# Mutational analysis of a nanobody designed against a Thermoactinomyces DUF4158 protein

The starting design was a 119-residue nanobody (VHH) that had no well-defined position on its target, a DUF4158 domain-containing protein from an unclassified Thermoactinomyces. The target sequence may represent a single domain of that protein.

Target: MSPAQAFIHRKELERVYKPSGEEVRFVYELTRGPKSLLSAMILLKTSQRLGYFPKLEEVPAQIVDYIRDRMKLPLLLL

Starting design: EVQLLESGGGLVQPGGSLRLSCAASGRTFRDFFMAWFRQAPGKERELVSEIDALGVTNYADSVKGRFTISRDNSKNTLYLQMNSLKPEDTAVYYCNAVPIGGLSGIRYWGQGTLVTVSS

Computed backbone of the complex, before any changes:
């Protein structure tokens, strides 16, 4: 049984977590490693929402999967 | 403003080990993308290793399996454990930090610490 906030609707993912072109350029200027690219974008998008940098295990898998998909990164990352 | 200070460099024989430290101090943006770079005489500065606030690391191929990057959040210090050192590892090693939250792209650099691997 999932907690009431375990599921994130698609509209919220798109409204809050969709990487912008500028954000994508920033992380690509920071690193070239695929794992590091995904991690940097996760940090960027989640900190904008939360006001602090979460630990990876605190980030719902839906958010990780959404960002990975939007950045067209391999499914085996993270 | 972030200030970075490297330490731990020195002269070591091939096969030896050194641990580099980088103490970070300054303003409150604690979660940085952090890295070690190195520059040998006559060569361009090159990435050695990087680590982010989630603990995700990356290594240059030439150091994989020999070097380990880590961070101690309680001491606000970045480390590079260098094992099985080779003469090719001789360089000035620089600490680097980039705050992620502002998209500024500003890179903070330390002054560097010299590592010499020689018999």
């Amino acid at each position: 049984m999932s907690p009431a906030q375990a599921f994130i609707h698609r509209k919220e993912l798109e409204r809050v977590y969709k990487p912008s072109g500028e954000e994508v350029r920033f992380v690509y200027e920071l690193t070239r490693g695929p794992k590091s690219l995904l991690s940097a974008m996760i940090l960027l998008k989640t900190s904008q929402r939360l006001g602090y940098f979460p630990k990876l295990e605190e980030v719902p898998a839906q958010i990780v999967d959404y960002i990975r998909d939007r950045m067209k990164l391999p499914l085996l990352l993270l | 403003e972030v200030q970075l200070l490297e330490s731990g460099g020195g002269l070591v024989q091939p096969g030896g080990s050194l641990r580099l430290s980088c103490a970070a101090s300054g303003r409150t943006f604690r979660d940085f993308f952090m890295a070690w770079f190195r520059q040998a005489p006559g060569k361009e500065r090159e990435l050695v290793s990087e680590i982010d606030a989630l603990g995700v690391t990356n290594y240059a191929d030439s150091v994989k399996g020999r070097f380990t990057i880590s961070r101690d959040n309680s001491k606000n210090t970045l480390y590079l454990q260098m094992n099985s050192l080779k003469p090719e590892d001789t360089a000035v090693y620089y600490c680097n930090a980039v705050p992620i939250g502002g998209l500024s792209g500003i890179r903070y650099w330390g002054q560097g610490t010299l590592v010499t691997v020689s018999s």

All structures were models of the target with the binder, and all binding outcomes were predicted from them, not measured. Each variant was made from, and compared with, the best design up to that point, called the parent. Mutations are always in the binder, and numbering is sequential along each chain, not by an antibody scheme.

## F33E

F33 in CDR1, which had no assignable contacts in the unplaced starting design, was changed to glutamate. The variant scored below the parent and was discarded. Its position on the target remained uncertain, so no contact explained the cost of exchanging a ring for a negative charge.

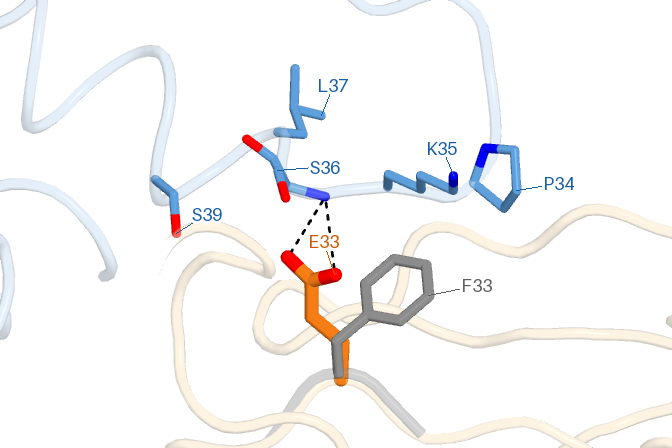
F33E near target K35, S36 and L37, with the parent superposed on the variant's pose (old side chain gray, new side chain orange, target residues blue). Each close-up shows one of several predicted models, with close polar atoms joined by dashes; the text follows the consensus of the predictions, so the two can differ.

## R107F

Phenylalanine replaced R107 in CDR3, another residue without known partners. This mutation was predicted to diminish binding. The added hydrophobic surface did not settle the nanobody at any site, and arginine was kept.

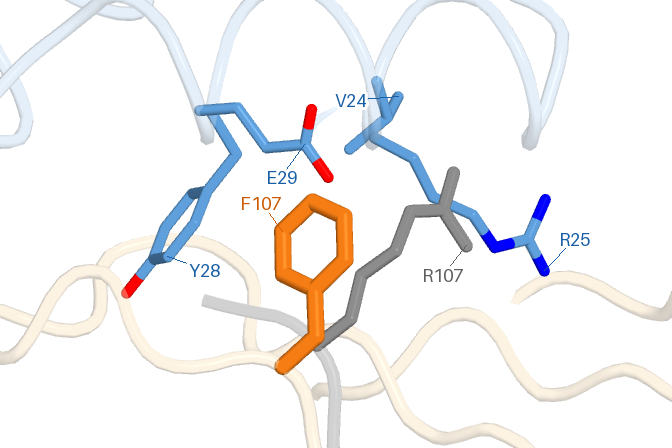
R107F near target R25, Y28 and E29, with the parent superposed on the variant's pose.

## L103V

L103 in CDR3, whose contacts were likewise undefined, was shortened to valine. The variant was expected to be a weaker binder and was set aside. Neither design could be placed reliably, which left the reason open.

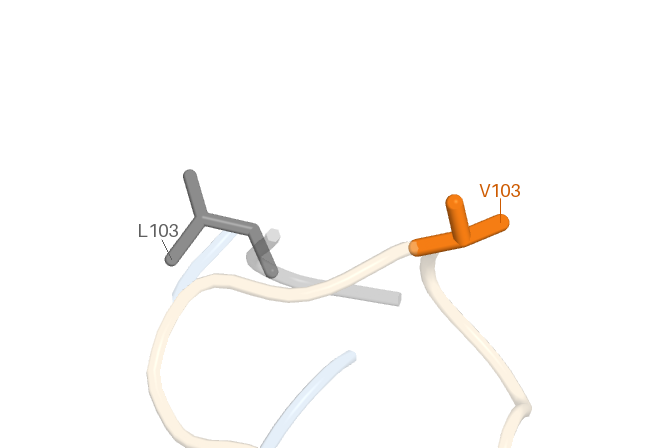
L103V, with the parent superposed on the variant's pose and no target residue near enough to be drawn.

## F33L

Still without a defined partner, F33 in CDR1 was changed to leucine. The modelled interface improved, and this variant became the parent. The nanobody now adopted a defined pose, with L33 resting against target L30. Since glutamate had scored below phenylalanine and leucine above it, the position appeared to suit a nonpolar side chain smaller than an aromatic ring.

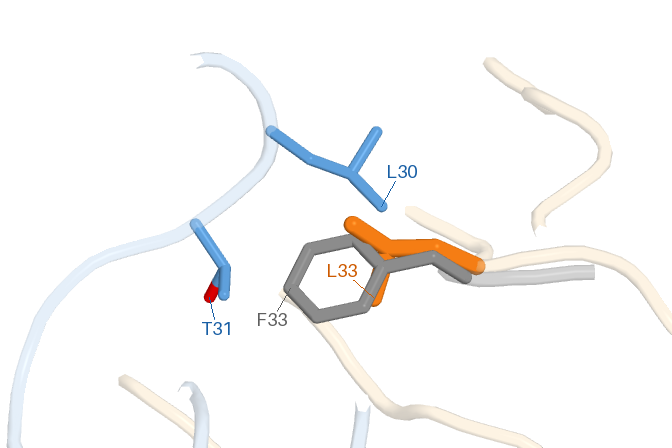
F33L beside target L30 and T31.

## N58Q, V98I and I100W

These mutations each enlarged an interface residue. In CDR2, N58 had hydrogen-bonded to the backbone of target R32. In CDR3, V98 had contacted target L30, and I100 had lain against target L30, L43, L44 and F53.

The variant scored far below the parent and was discarded. It no longer had a reliable pose. The extra bulk may have crowded a closely fitting surface, but the effect could not be assigned to any single mutation.

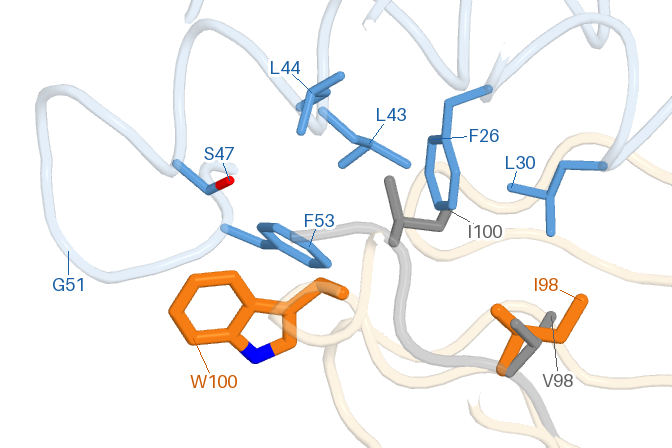
I100W and V98I near target F26, L30, L43, L44 and F53, with the variant superposed on the parent's pose.

## G101R

Arginine was introduced at G101 in CDR3, which had only grazed target L44, S47 and F53. The mutation was predicted to boost binding and was carried forward. R101 lay against target S47, G51 and F53 and formed a hydrogen bond to the backbone of G51. Its long side chain probably reached surface that glycine could not, ending in a donor suited to an exposed loop carbonyl.

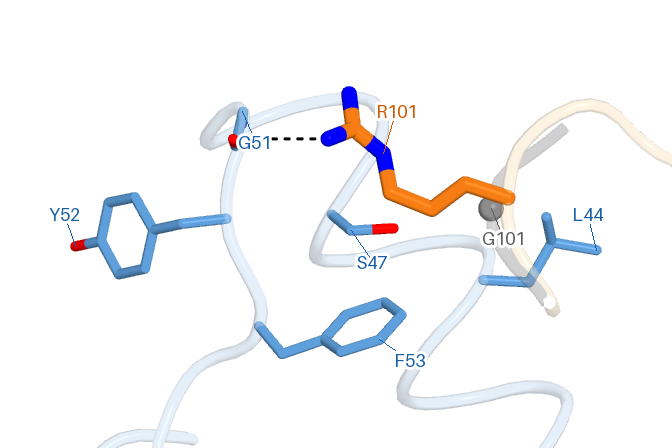
G101R beside target S47, G51, Y52 and F53.

## V98A

V98, the CDR3 residue in contact with target L30, was trimmed to alanine. The modelled interface deteriorated sharply, and valine was retained. The variant had no dependable placement on the target. Valine's branched side chain may have been needed to cover target L30 or to support the base of CDR3.

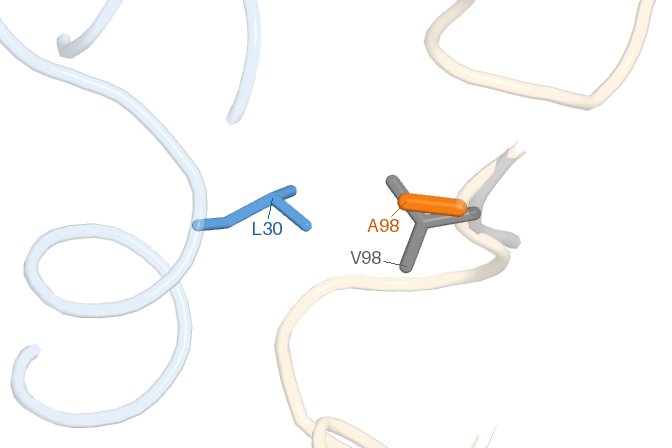
V98A near target L30, with the variant superposed on the parent's pose.

## N58D

Aspartate replaced N58 in CDR2, which in this parent hydrogen-bonded to target S36 and to the backbone of target R32. The variant was expected to be a much weaker binder and was dropped.

D58 made only marginal contact with target G33 and S36, without the hydrogen bonds, and binder I100 lost contact with target L30. Aspartate resembles asparagine in shape but is charged and lacks the amide NH2. The site therefore probably needed a neutral group able to donate a hydrogen bond.

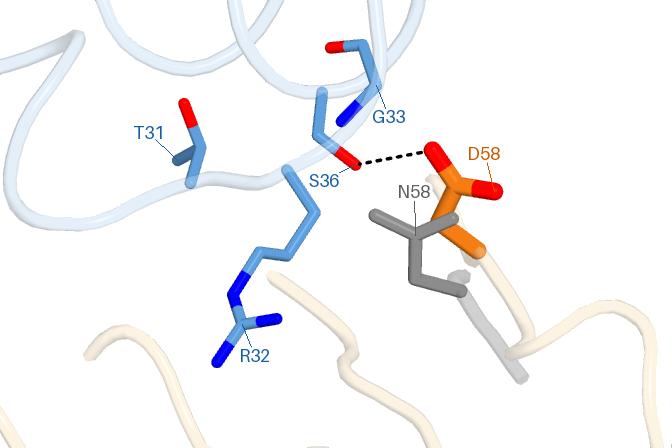
N58D beside target T31, R32, G33 and S36.

## I100M

I100 in CDR3, then in contact with target L30 and L44, was changed to methionine. This variant scored below the parent and was not kept. M100 still met target L30 and reached A40, L43 and F53, but lost L44. The wider reach brought no predicted benefit, perhaps because a flexible chain filled this hydrophobic patch less snugly than branched isoleucine.

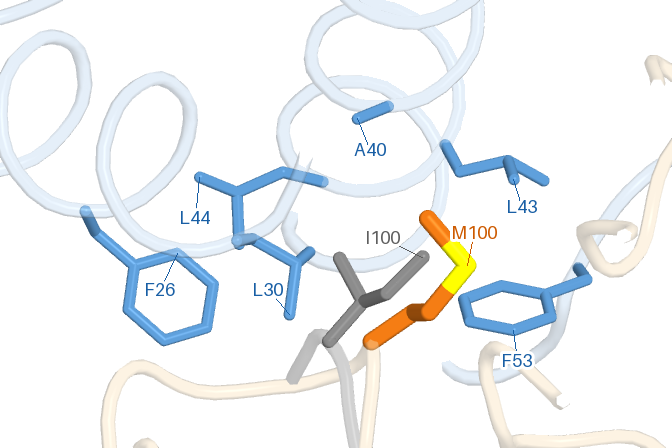
I100M among target L30, A40, L43, L44 and F53.

## A53V

A53 in CDR2, which sat against target L43 and F53, was enlarged to valine. The mutation was predicted to diminish binding greatly, so alanine stayed.

V53 kept the same partners, but contacts changed around it. Binder E50 gained contact with target T31, and binder I100 with target F53. Meanwhile, binder L54 left target S39, binder R101 left target S47, and binder N58 lost its hydrogen bond to target S36. The added methyl groups may have acted as a wedge, shifting the nanobody where there was room only for a small residue.

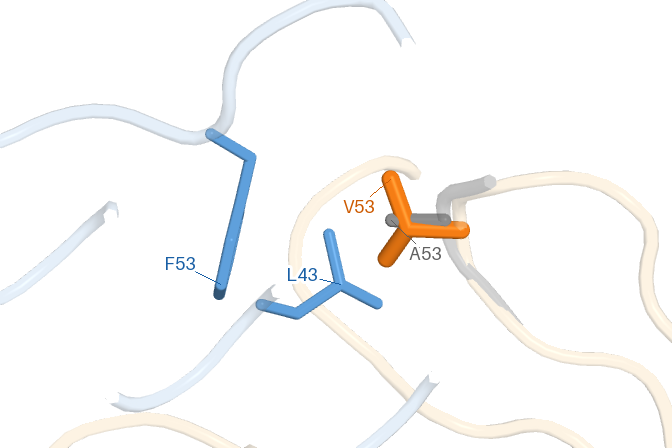
A53V beside target L43 and F53.

## L103D

Aspartate replaced L103 in CDR3, which had rested against target E22, E23, F26 and L44. The variant scored far below the parent and was discarded. It could no longer be placed reliably. The mutation removed hydrophobic contact with target F26 and L44 and would have put a negative charge beside the glutamates, and both effects were probably unfavorable.

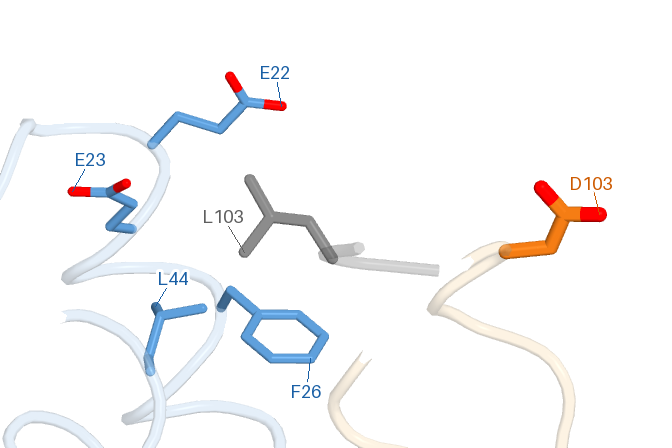
L103D near target E22, E23, F26 and L44, with the variant superposed on the parent's pose.

## L54Y

L54 in CDR2 contacted target S39, L43 and L56 and was changed to tyrosine. The modelled interface deteriorated markedly, and the parent was unchanged.

Y54 lay against target I42, L43, K55 and L56 and hydrogen-bonded to the backbone of target P54. However, the contact with target S39 was gone, as was the bond from binder N58 to target S36. Accommodating the hydroxyl in this largely nonpolar pocket may have displaced CDR2.

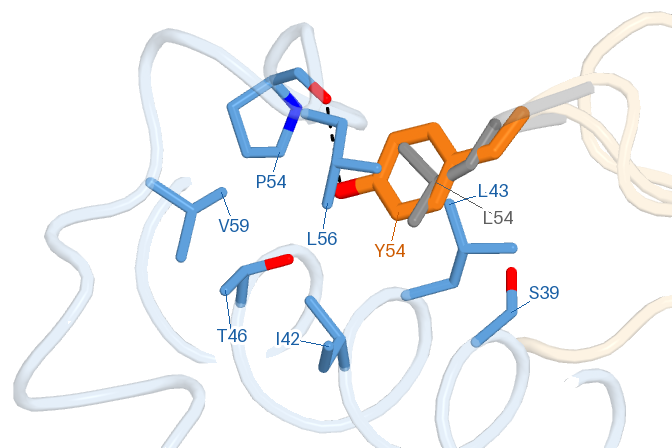
L54Y among target S39, I42, L43, P54 and L56.

## L54I

The same leucine, bordered by target S39, L43 and L56, was exchanged for its isomer isoleucine. The variant was expected to be a far weaker binder and was also dropped. Its pose was uncertain. Hydrophobicity alone was evidently insufficient, and branching next to the backbone may have suited the loop or the pocket entrance poorly.

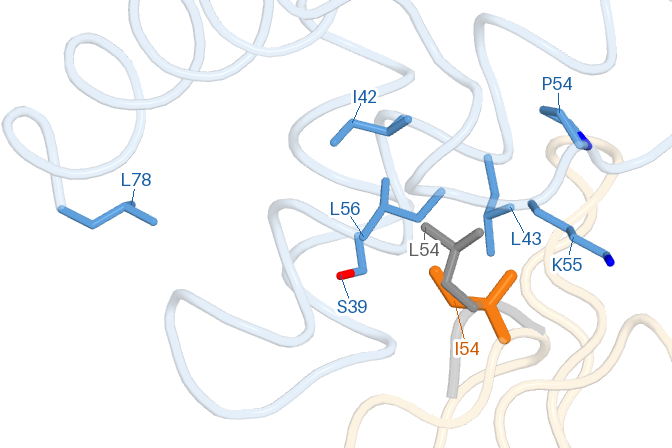
L54I near target S39, I42, L43 and L56.

## L54F

Phenylalanine was placed at position 54, where leucine had met target S39, L43 and L56. This variant scored far above the parent and replaced it. F54 preserved those contacts and added target I42 and K55.

Taken together, the variants at this position suggested a pocket that favored a large, wholly nonpolar side chain without branching at the β-carbon. Phenylalanine and tyrosine differ only by a hydroxyl, which made that group the likely cause of their opposite outcomes.

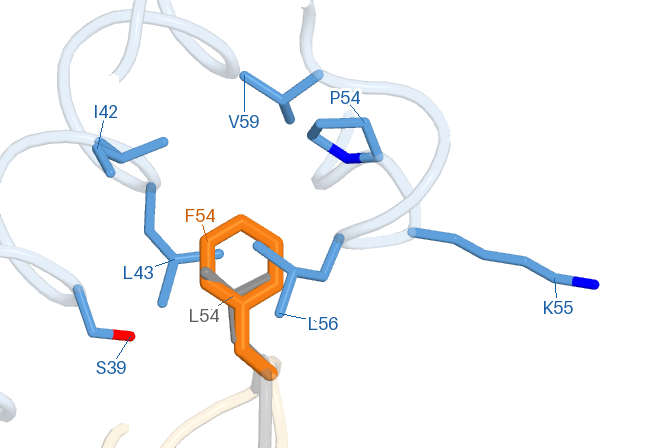
L54F among target S39, I42, L43, K55 and L56.

## N58H

Histidine replaced N58 in CDR2, which hydrogen-bonded to the backbone of target R32 in this parent. The mutation was predicted to diminish binding and was not retained. H58 touched target R32 but lost the hydrogen bond. Histidine can act as a donor, so this result and that of N58D suggested that the size and geometry of the asparagine amide mattered along with its chemistry.

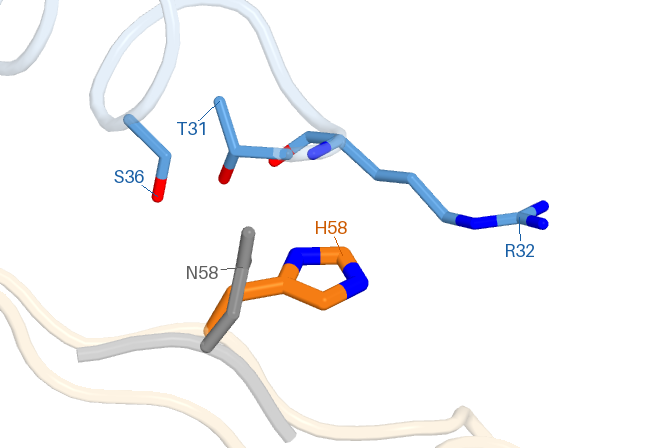
N58H beside target T31, R32 and S36.

## F29S, D31I and G105Y

In CDR1, F29 had made no persistent target contact, and D31 had only brushed target F53. In CDR3, G105 had lightly touched target F26. With the three mutations combined, the modelled interface improved, and all were carried forward.

S29 and I31 made only marginal contact with target F53. Y105 lay along target F26, E29 and L30 and hydrogen-bonded to E29. The hydrophobic contacts also rearranged: binder F32 gained target L30, A40 and L43, while binder L33, V98 and I100 all lost target L30. Tyrosine plausibly suited a nonpolar helix face with an acidic edge, but the CDR1 mutations may have helped reposition F32, and no variant separated these effects.

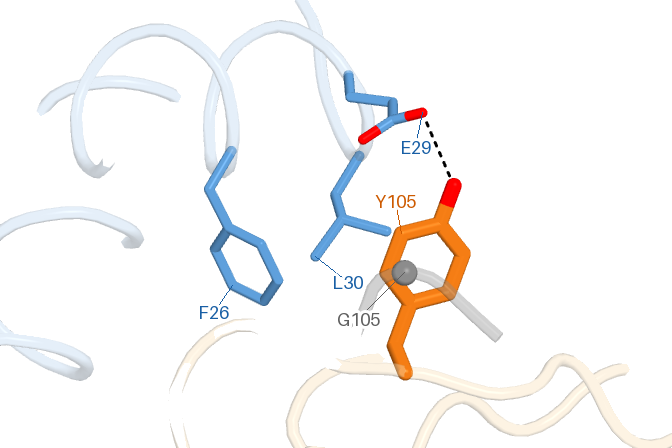
G105Y beside target F26, E29 and L30.

## S104F

S104 in CDR3, which only skimmed target F26, was changed to phenylalanine. The variant scored about level with the parent, which was kept. F104 engaged target F26 no more closely than serine had, and neighboring Y105 lost its contact and hydrogen bond with target E29. The larger side chain thus appeared to offer nothing useful here.

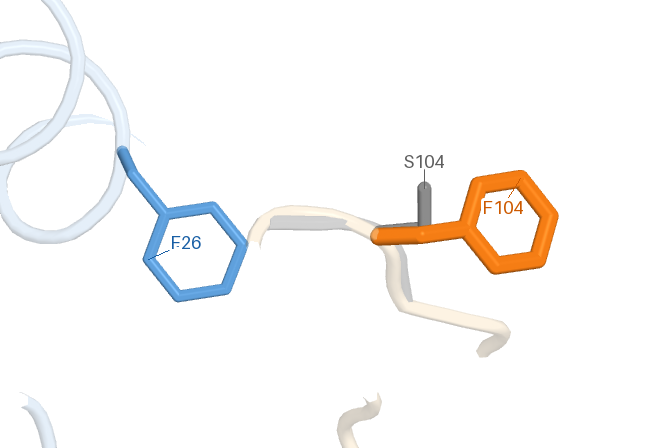
S104F near target F26.

## The final design and the target's preferences

The best design overall carried F29S, D31I, F33L, L54F, G101R and G105Y. It scored far above the starting design and had a well-defined modelled interface.

Final design: EVQLLESGGGLVQPGGSLRLSCAASGRTSRIFLMAWFRQAPGKERELVSEIDAFGVTNYADSVKGRFTISRDNSKNTLYLQMNSLKPEDTAVYYCNAVPIRGLSYIRYWGQGTLVTVSS

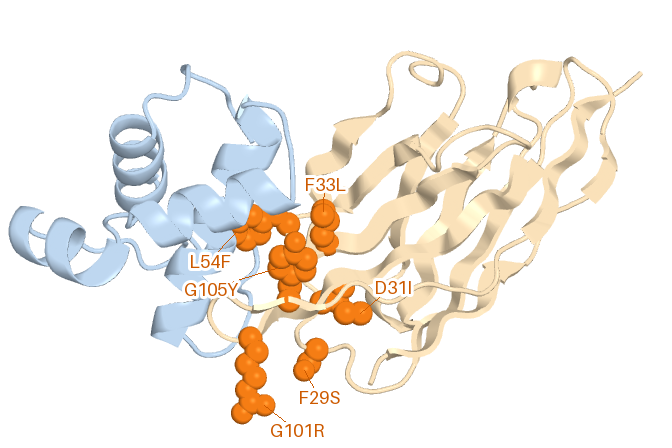
The final complex, with the target in pale blue, the binder in pale orange and side chains that differ from the starting design as orange spheres.

The predictions favored a binder that covered the hydrophobic surface formed by target F26, L30, A40, L43, L44 and F53. Binder F32, A53, I100, L103 and Y105 shared this role, while binder F54 filled the adjacent pocket lined by target S39, I42, L43, P54, K55, L56 and V59. At the margins, binder N58 hydrogen-bonded to target R32 and S36, and binder Y105 to target E29. Hydrogen bonds from binder E50 to target T31 and from binder D52 to target S39 were also present, although these positions, like F32, were never mutated.

The favored binder side chains were a plain aromatic ring at 54, a small residue at 53, a neutral amide as in asparagine at 58, and aliphatic groups at 98, 100 and 103. Tyrosine at 105 was supported only as part of a combination. Leucine at 33 and arginine at 101 were predicted to help when introduced, although neither was among the final design's main contacts.

The predictions disfavored negative charge at binder positions 33, 58 and 103, β-branching at 53 and 54, a hydroxyl on the ring at 54, and shortening at 98 or 103. Wider contact did not reliably help, as methionine at 100 and tyrosine at 54 showed. The models favored side chains that fitted the nonpolar surface closely and left room for the hydrogen bonds around it.